Residue replacements in a nanobody against a DGC domain protein

The target was a DGC domain protein from Methanotrichaceae.

Target sequence: MLEKEDERKEEGCLCATGDLLFLACAGGSNVGQISNQAAVELAKEGRGKFFCLAGIGAHIDAMILSAKERKLVAIDGCPVQCAKKILDHAGLPAALAVVVTDLGIEKSPRLEVEAADCERVAERIKEGLRG

Starting nanobody, numbered sequentially: QLQLQESGPGLVKPSETLSLTCTVSGGSVINIFFHWSWIRQPPGKGLEWIGHIDYEGNTEYNPSLKNRVTISVDTSKNQFSLKLSSVTAADTAVYYCARQDKGTGRIASRGQGTLVTVSS

Folding the sequences together gives this model.
């Protein structure tokens, strides 16, 4: 049996359940990896879906079309903002853009990820979606 | 805003084929997150899932109906369709097309429905 869902909050609400796509730069630094892990954790919490930034960057038509119908959260490790730039290039403006270093997390070439840092990034995203 | 609209004959003779088309507007049938579904509700009964299709043409059908069901998609027209063969009075129902989330199975959007009566 199929269930009715999500019909009542269609009017401009960024927080509609299941409407969000998280797109992380996943770069070769701690902050890039934190961007990826925070997106994974938000998706595991049911806050939206983790989406393939590489598919957008490769201009895969079905992925771009699918993303056009969703609210997009760009999560970048550093101010280069590769995720946001990839979205802009594809004509897919992000509803929210977060940069991990803006939270005071220092960039390093190490790939180790602290759970507390991921939690800070995830909380910043949740705050941005409330607002 | 996504809308789904069923169209097709409201009266079908027994043993013939019921044929319906769903036109999708305000969004694209080409979408990796959704199945495009047909559902029906016979008079005084609950909803019955008929089957679904994705934009690539992959189908799944209700086992009780699969011998008689064909669902197809036409991405160039942003439409998907239902054919149900060898109909009887038991196939009289309100038929709905719907957008169904692949991960949860929940109906994200549904058309208004169209009554199809199987009668001589």
């Amino acid at each position: 049996m199929l269930e009715k869902e999500d019909e009542r909050k269609e009017e401009g609400c960024l927080c509609a359940t299941g409407d969000l796509l998280f797109l992380a730069c996943a770069g070769g630094s701690n902050v890039g990896q934190i961007s990826n892990q925070a997106a994974v954790e938000l998706a595991k919490e049911g806050r939206g879906k983790f989406f393939c930034l590489a598919g957008i960057g490769a201009h895969i038509d079905a992925m771009i079309l699918s993303a056009k119908e969703r609210k997009l959260v760009a999560i970048d490790g550093c101010p280069v903002q590769c995720a946001k730039k990839i979205l802009d290039h594809a004509g897919l403006p992000a509803a929210l853009a977060v940069v991990v270093t803006d939270l005071g997390i220092e960039k390093s070439p190490r790939l180790e990820v602290e759970a507390a840092d991921c939690e800070r990034v995830a909380e910043r995203i949740k705050e941005g979606l409330r607002g | 805003q996504l809308q789904l609209q069923e169209s097709g004959p409201g009266l079908v003779k027994p043993s013939e084929t019921l044929s319906l088309t769903c036109t999708v507007s305000g969004g694209s049938v080409i979408n990796i997150f959704f199945h495009w579904s047909w559902i029906r509700q016979p008079p005084g009964k609950g909803l019955e899932w008929i089957g679904h299709i994705d934009y690539e043409g992959n189908t799944e059908y209700n086992p009780s109906l699969k011998n008689r069901v064909t669902i197809s998609v036409d991405t160039s027209k942003n439409q998907f369709s239902l054919k149900l063969s060898s109909v009887t009075a038991a196939d009289t129902a309100v038929y709905y097309c719907a957008r169904q989330d692949k991960g949860t199975g929940r109906i994200a959007s549904r058309g208004q429905g169209t009554l199809v009566t199987v009668s001589s």

All structures here were computed, so every effect on binding is a prediction rather than a measurement.

Aspartate in place of Gly103 yielded a binder predicted to grip the target more firmly than the starting design. The glycine, in CDR3, had no steady target contact, whereas aspartate formed a salt bridge with target Lys49, the likely source of the gain. This mutant became the working design.

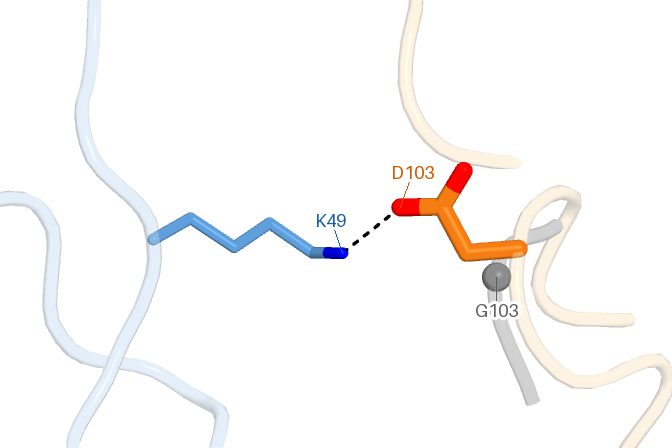
Aspartate in place of Gly103 near target Lys49, with the old residue gray, the new orange and the target blue. The close-ups each come from a single predicted structure, whose polar contacts are dashed; the text follows the consensus of the predictions, so the two can differ.

Leucine in place of Ile32 improved the predicted affinity and was kept. In CDR1, isoleucine had rested against target Phe51 and Ala62. In a shifted pose, leucine met Phe51, Met63 and Ser66 and retained the backbone hydrogen bond to Ser66. Branching farther from the backbone probably suited this surface, although binder Ser28 lost its backbone hydrogen bond to target Glu69.

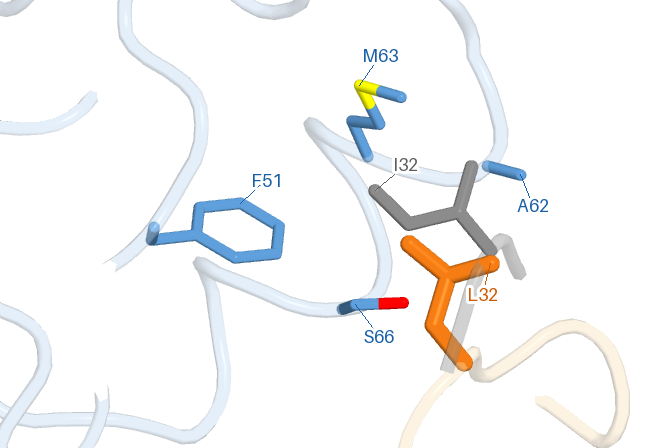
Leucine in place of Ile32, with target Phe51, Ala62, Met63 and Ser66.

Modeling tyrosine in place of Phe34 with serine in place of Trp36 suggested better binding, and both CDR1 replacements were carried forward. Phenylalanine had only grazed target Arg70, while tyrosine, with its added hydroxyl, hydrogen-bonded to it. Position 36 had no steady contact either way. The pose shifted, and binder Ser28 and Asn31 regained hydrogen bonds to target Glu69. Neither replacement could be credited alone.

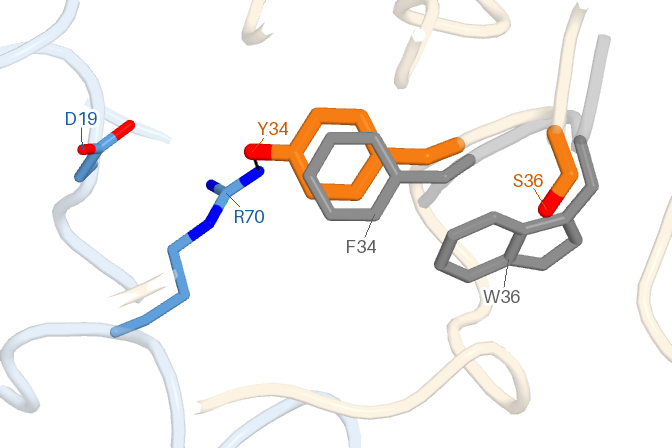
Tyrosine and serine in place of Phe34 and Trp36, with target Asp19 and Arg70.

When valine in place of Leu32 was compared with the working design, the predicted advantage went to the working design. Valine touched target Phe51 and Ala62 but no longer packed against Met63 or Ser66. It was probably too short, and a new salt bridge from binder Asp101 to target Lys49 did not compensate.

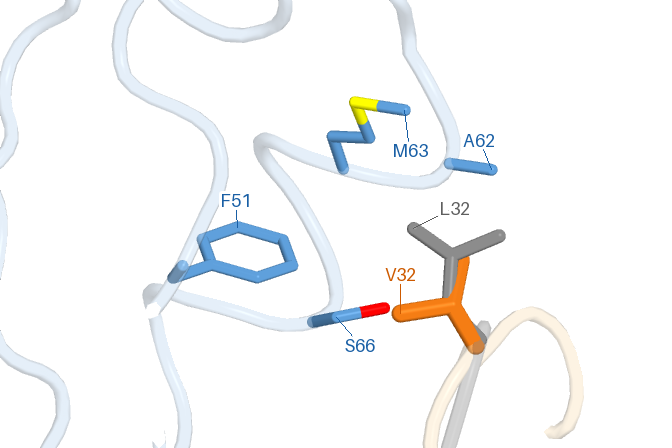
Valine in place of Leu32, with target Phe51, Ala62, Met63 and Ser66.

Valine in place of Ala108 was roughly neutral for predicted binding. Neither residue at this CDR3 position engaged the target steadily, and alanine stayed.

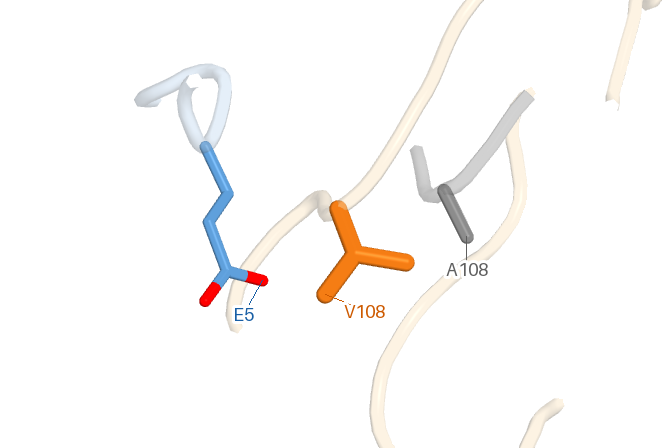
Valine in place of Ala108, with target Glu5.

Tyrosine in place of Asn31 yielded a mutant expected to hold the target far less firmly than the working design. In CDR1, asparagine had lain against target Ser66 and hydrogen-bonded to Glu69. The mutant could not be placed reliably, perhaps because a bulky ring could not reproduce that compact polar contact.

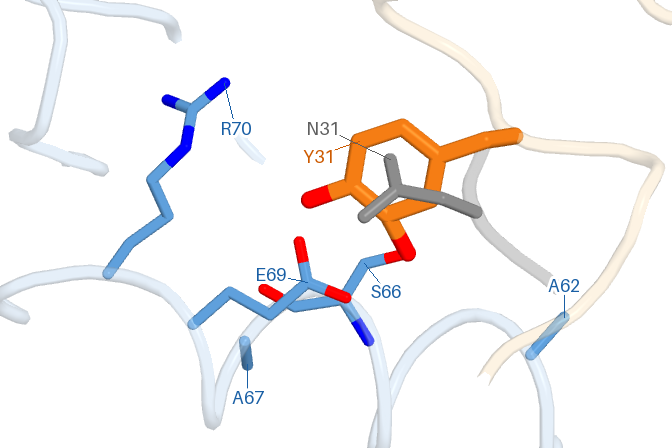
Tyrosine in place of Asn31, with target residues including Ser66 and Glu69.

Tyrosine in place of Arg99 severely compromised the computed affinity. This CDR3 arginine had formed a salt bridge with target Glu69, which neutral tyrosine could not supply. No dependable pose emerged, so the lost charge pair was only a likely explanation.

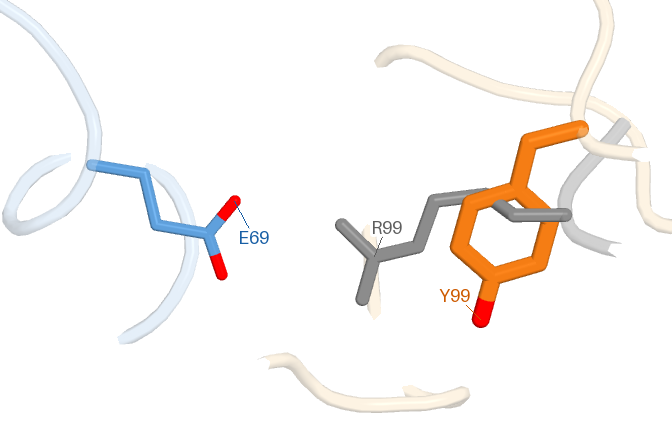
Tyrosine in place of Arg99, with target Glu69.

Modeling tyrosine in place of His35 with glutamate in place of Gln100 suggested better binding, and this mutant became the working design. Neither position, in CDR1 and CDR3 respectively, contacted the target steadily before or after. The pose shifted, but the contacts did not explain the gain.

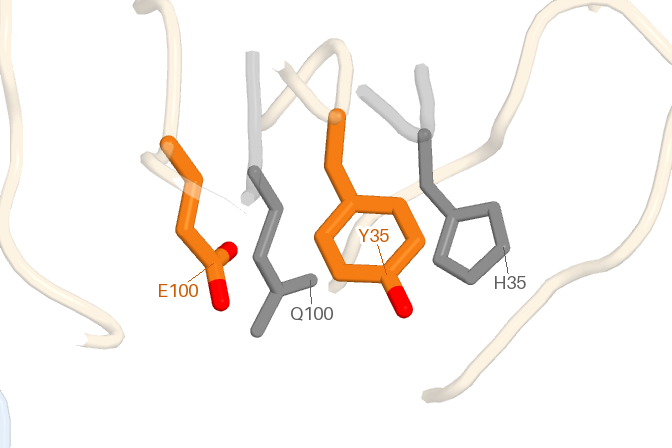
Tyrosine in place of His35 and glutamate in place of Gln100.

Phenylalanine in place of Leu32 with histidine in place of Arg106 left the working design with a large predicted advantage. Leucine by now packed against target Phe51, Ala62, Met63 and Ser66, whereas phenylalanine packed only against Ala62 and Met63. In CDR3, histidine traded arginine's faint contact with target Glu5 for packing against Glu10. This mutant alone could not separate the two effects.

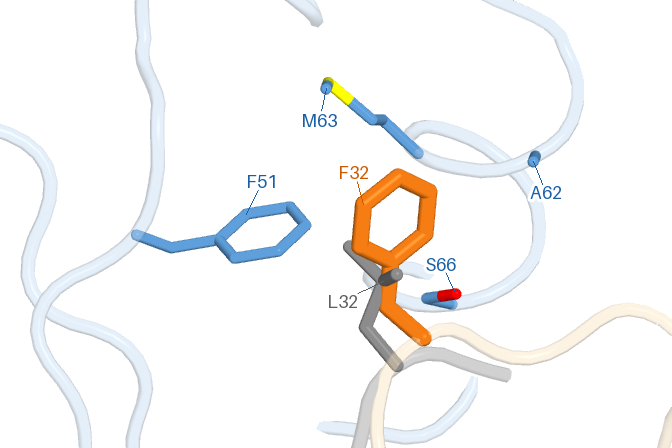
Phenylalanine in place of Leu32, with target Phe51, Ala62, Met63 and Ser66.

Methionine in place of Ser28 with asparagine in place of Arg99 was strongly unfavorable for predicted binding. Both original residues had held target Glu69, through a CDR1 backbone hydrogen bond and a salt bridge respectively. The pose was uncertain, as when Arg99 was replaced alone, though methionine may also have contributed.

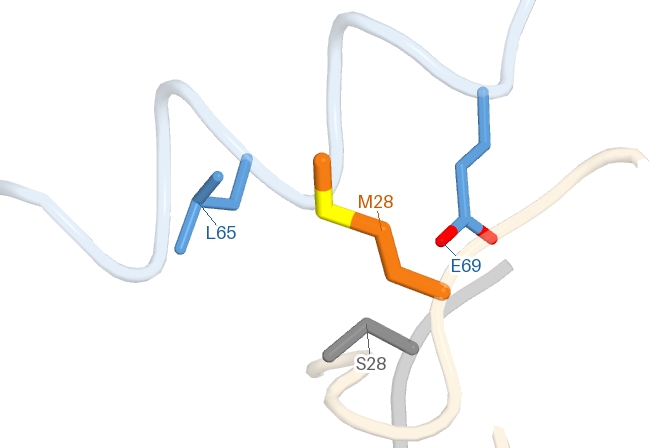
Methionine in place of Ser28, with target Leu65 and Glu69.

Leucine in place of Tyr55 yielded a binder predicted to grip less firmly than the working design. The CDR2 tyrosine had leaned on target Ala62, while leucine, in a shifted pose, found no lasting contact. The ring's longer reach probably mattered.

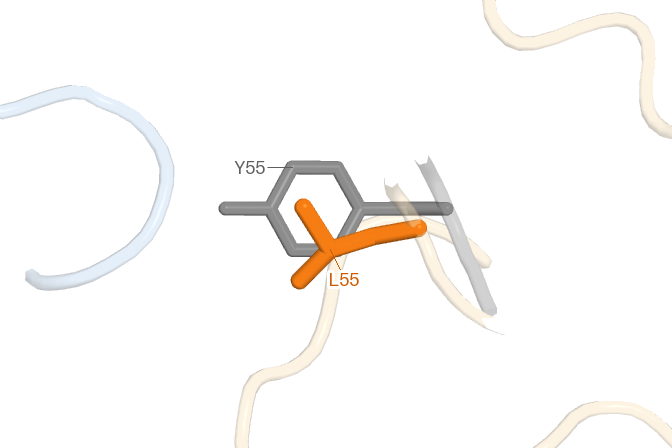
Leucine in place of Tyr55, with the old binder laid onto the new pose.

Introduced together, serine in place of Gly27 and methionine in place of Phe33 greatly reduced the modeled affinity. In CDR1, serine turned a marginal contact with target Glu69 into a hydrogen bond, and methionine kept phenylalanine's target partners, Leu21, Lys49, Phe51, Ser66 and Arg70. Binder Asp101 also paired with Lys49, but binder Leu32 stopped packing against Phe51 and Ser66. That indirect loss may have mattered, though either replacement could have caused it.

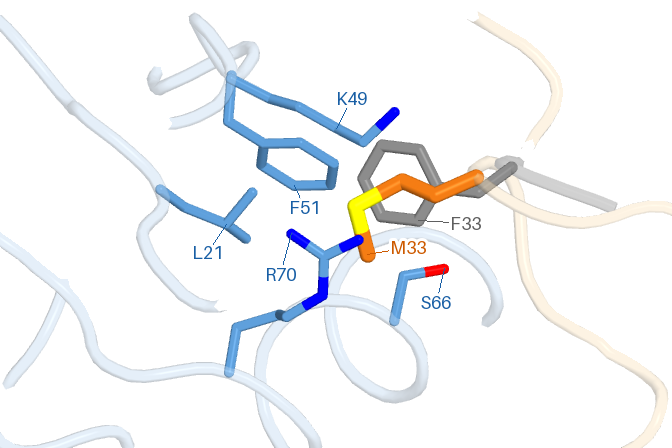
Methionine in place of Phe33, with target Leu21, Lys49, Phe51, Ser66 and Arg70.

Modeling leucine in place of Ile30 with glutamate in place of Arg106 suggested poorer binding. Position 30, in CDR1, kept target Leu65 but lost Ala62, and position 106 lost its glancing contact with target Glu5. As the pose shifted, binder Ser28 met Leu65 and binder Leu32 left Ala62. Poorer coverage of Ala62 or repulsion from the acidic target helix around Glu5 could have been responsible.

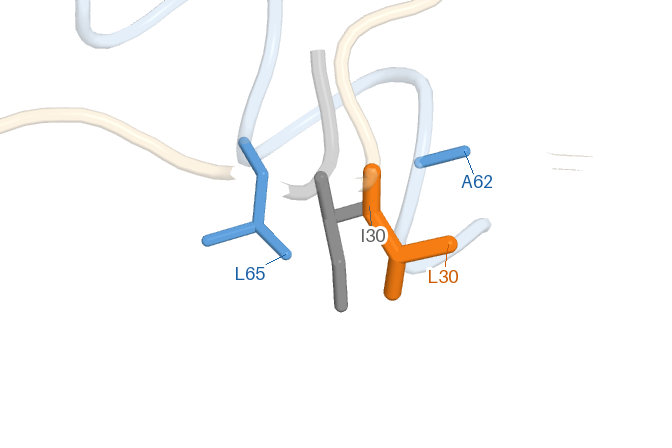
Leucine in place of Ile30, with target Ala62 and Leu65.

Set against the working design, valine in place of Gly27 with glutamate in place of Phe33 was at a large predicted disadvantage. No trustworthy pose was found. A charged group may have suited target Leu21 and Phe51 less well than the ring had, or valine may have constrained the loop where glycine brushed target Glu69.

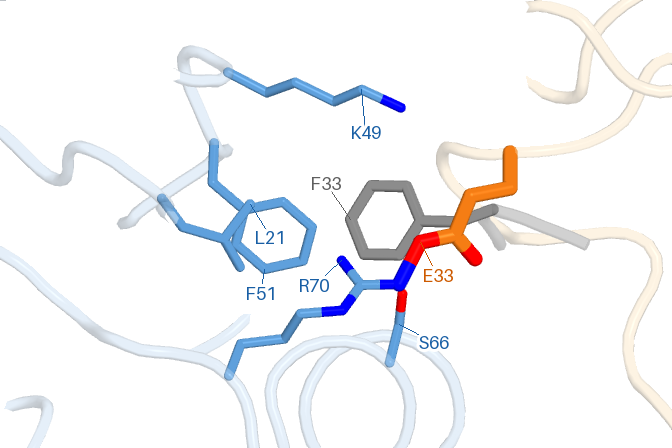
Glutamate in place of Phe33, with target Leu21, Lys49, Phe51, Ser66 and Arg70.

Tryptophan in place of Leu32 with asparagine in place of Arg99 was highly unfavorable for computed binding. The mutant had no reliable placement. It added bulk where leucine had fitted against target Phe51 and Met63 and removed the charge facing target Glu69, and either change might have sufficed.

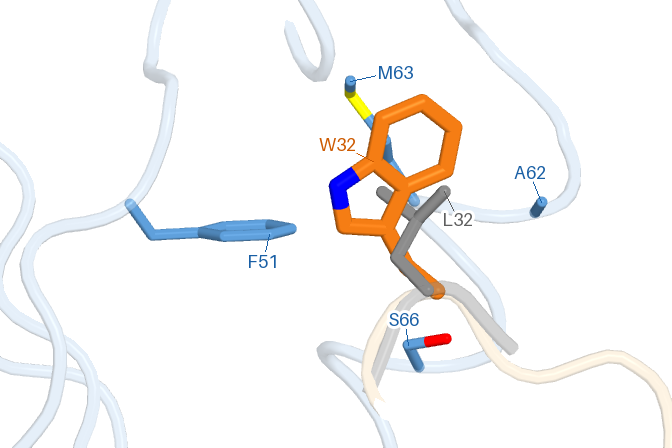
Tryptophan in place of Leu32, with target Phe51, Ala62, Met63 and Ser66.

Isoleucine in place of Phe33 yielded a mutant predicted to hold on less firmly than the working design. Isoleucine retained target Leu21, Lys49 and Arg70, but both it and binder Leu32 lost their packing against target Phe51 and Ser66. Binder Asp101 gained a salt bridge to Lys49. The ring apparently covered more surface and helped seat its neighbor.

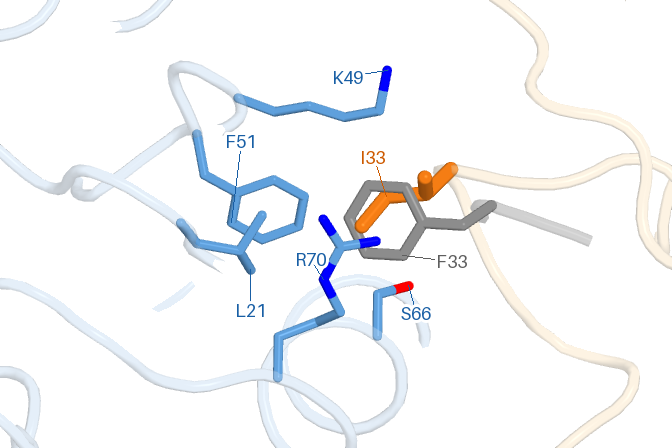
Isoleucine in place of Phe33, with target Leu21, Lys49, Phe51, Ser66 and Arg70.

Introduced alone, phenylalanine in place of Leu32 sharply lowered the predicted affinity. It kept target Ala62, Met63 and the backbone hydrogen bond to Ser66, but lost packing against Phe51 and Ser66. The ring probably fitted poorly, and it caused a large loss without any replacement of binder Arg106.

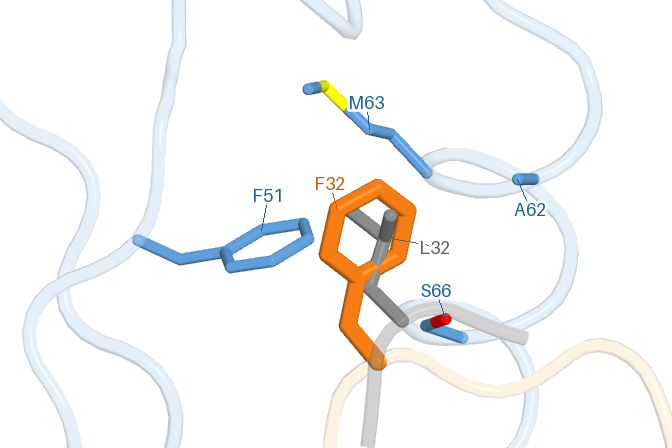
Phenylalanine in place of Leu32, beside target Phe51, Ala62, Met63 and Ser66.

Modeling glycine in place of Arg99 with valine in place of Ile107 suggested far poorer binding, and the pose was unresolved. In CDR3, isoleucine had only skimmed target Asp6, so losing arginine's salt bridge to target Glu69 was the likelier cause, though the replacements were not separated.

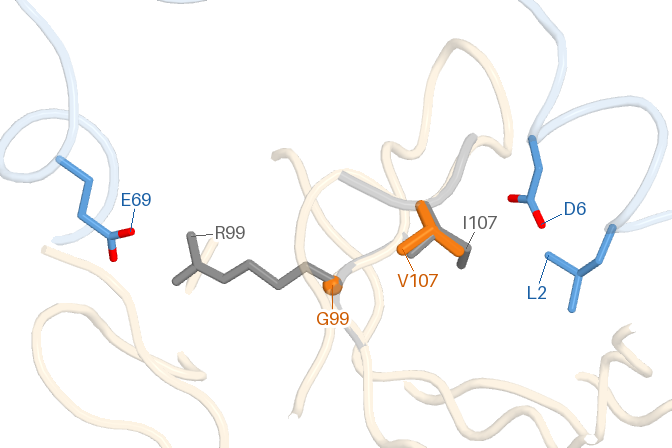
Glycine and valine in place of Arg99 and Ile107, laid onto the earlier pose, with target Leu2, Asp6 and Glu69.

The best design overall carried Leu32, Tyr34, Tyr35, Ser36, Glu100 and Asp103. It was predicted to bind far better than the start, with a confidently modeled interface.

Final sequence: QLQLQESGPGLVKPSETLSLTCTVSGGSVINLFYYSSWIRQPPGKGLEWIGHIDYEGNTEYNPSLKNRVTISVDTSKNQFSLKLSSVTAADTAVYYCAREDKDTGRIASRGQGTLVTVSS

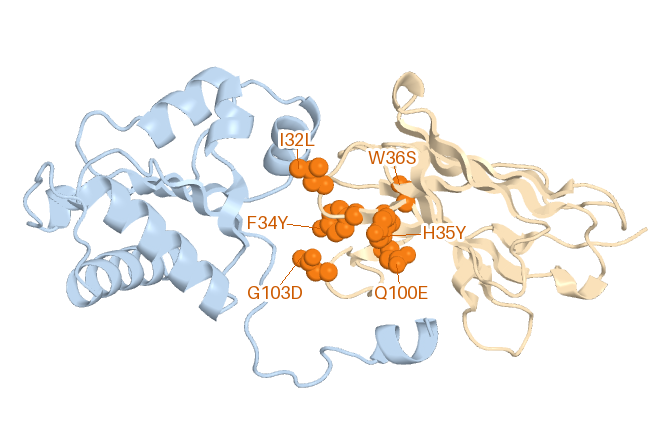
The final complex, with the target pale blue, the binder pale orange and side chains that differ from the start as orange spheres.

The predictions favored a well-fitted hydrophobic CDR1, with binder Leu32 against target Phe51, Ala62, Met63 and Ser66, and the ring of binder Phe33 spanning target Leu21, Lys49, Phe51, Ser66 and Arg70. Binder Ile30 and Tyr55 helped cover target Ala62, and framework Trp49 rested on target Leu2. Around this core they favored complementary polar groups: the binder's compact Asn31, positive Arg99 and Ser28 backbone at target Glu69, negative Asp103 at target Lys49, and possibly Tyr34 at target Arg70. They argued against shorter, beta-branched or aromatic residues at binder position 32, losing the rings at 33 or 55, adding bulk at 31, and removing the positive charge at 99.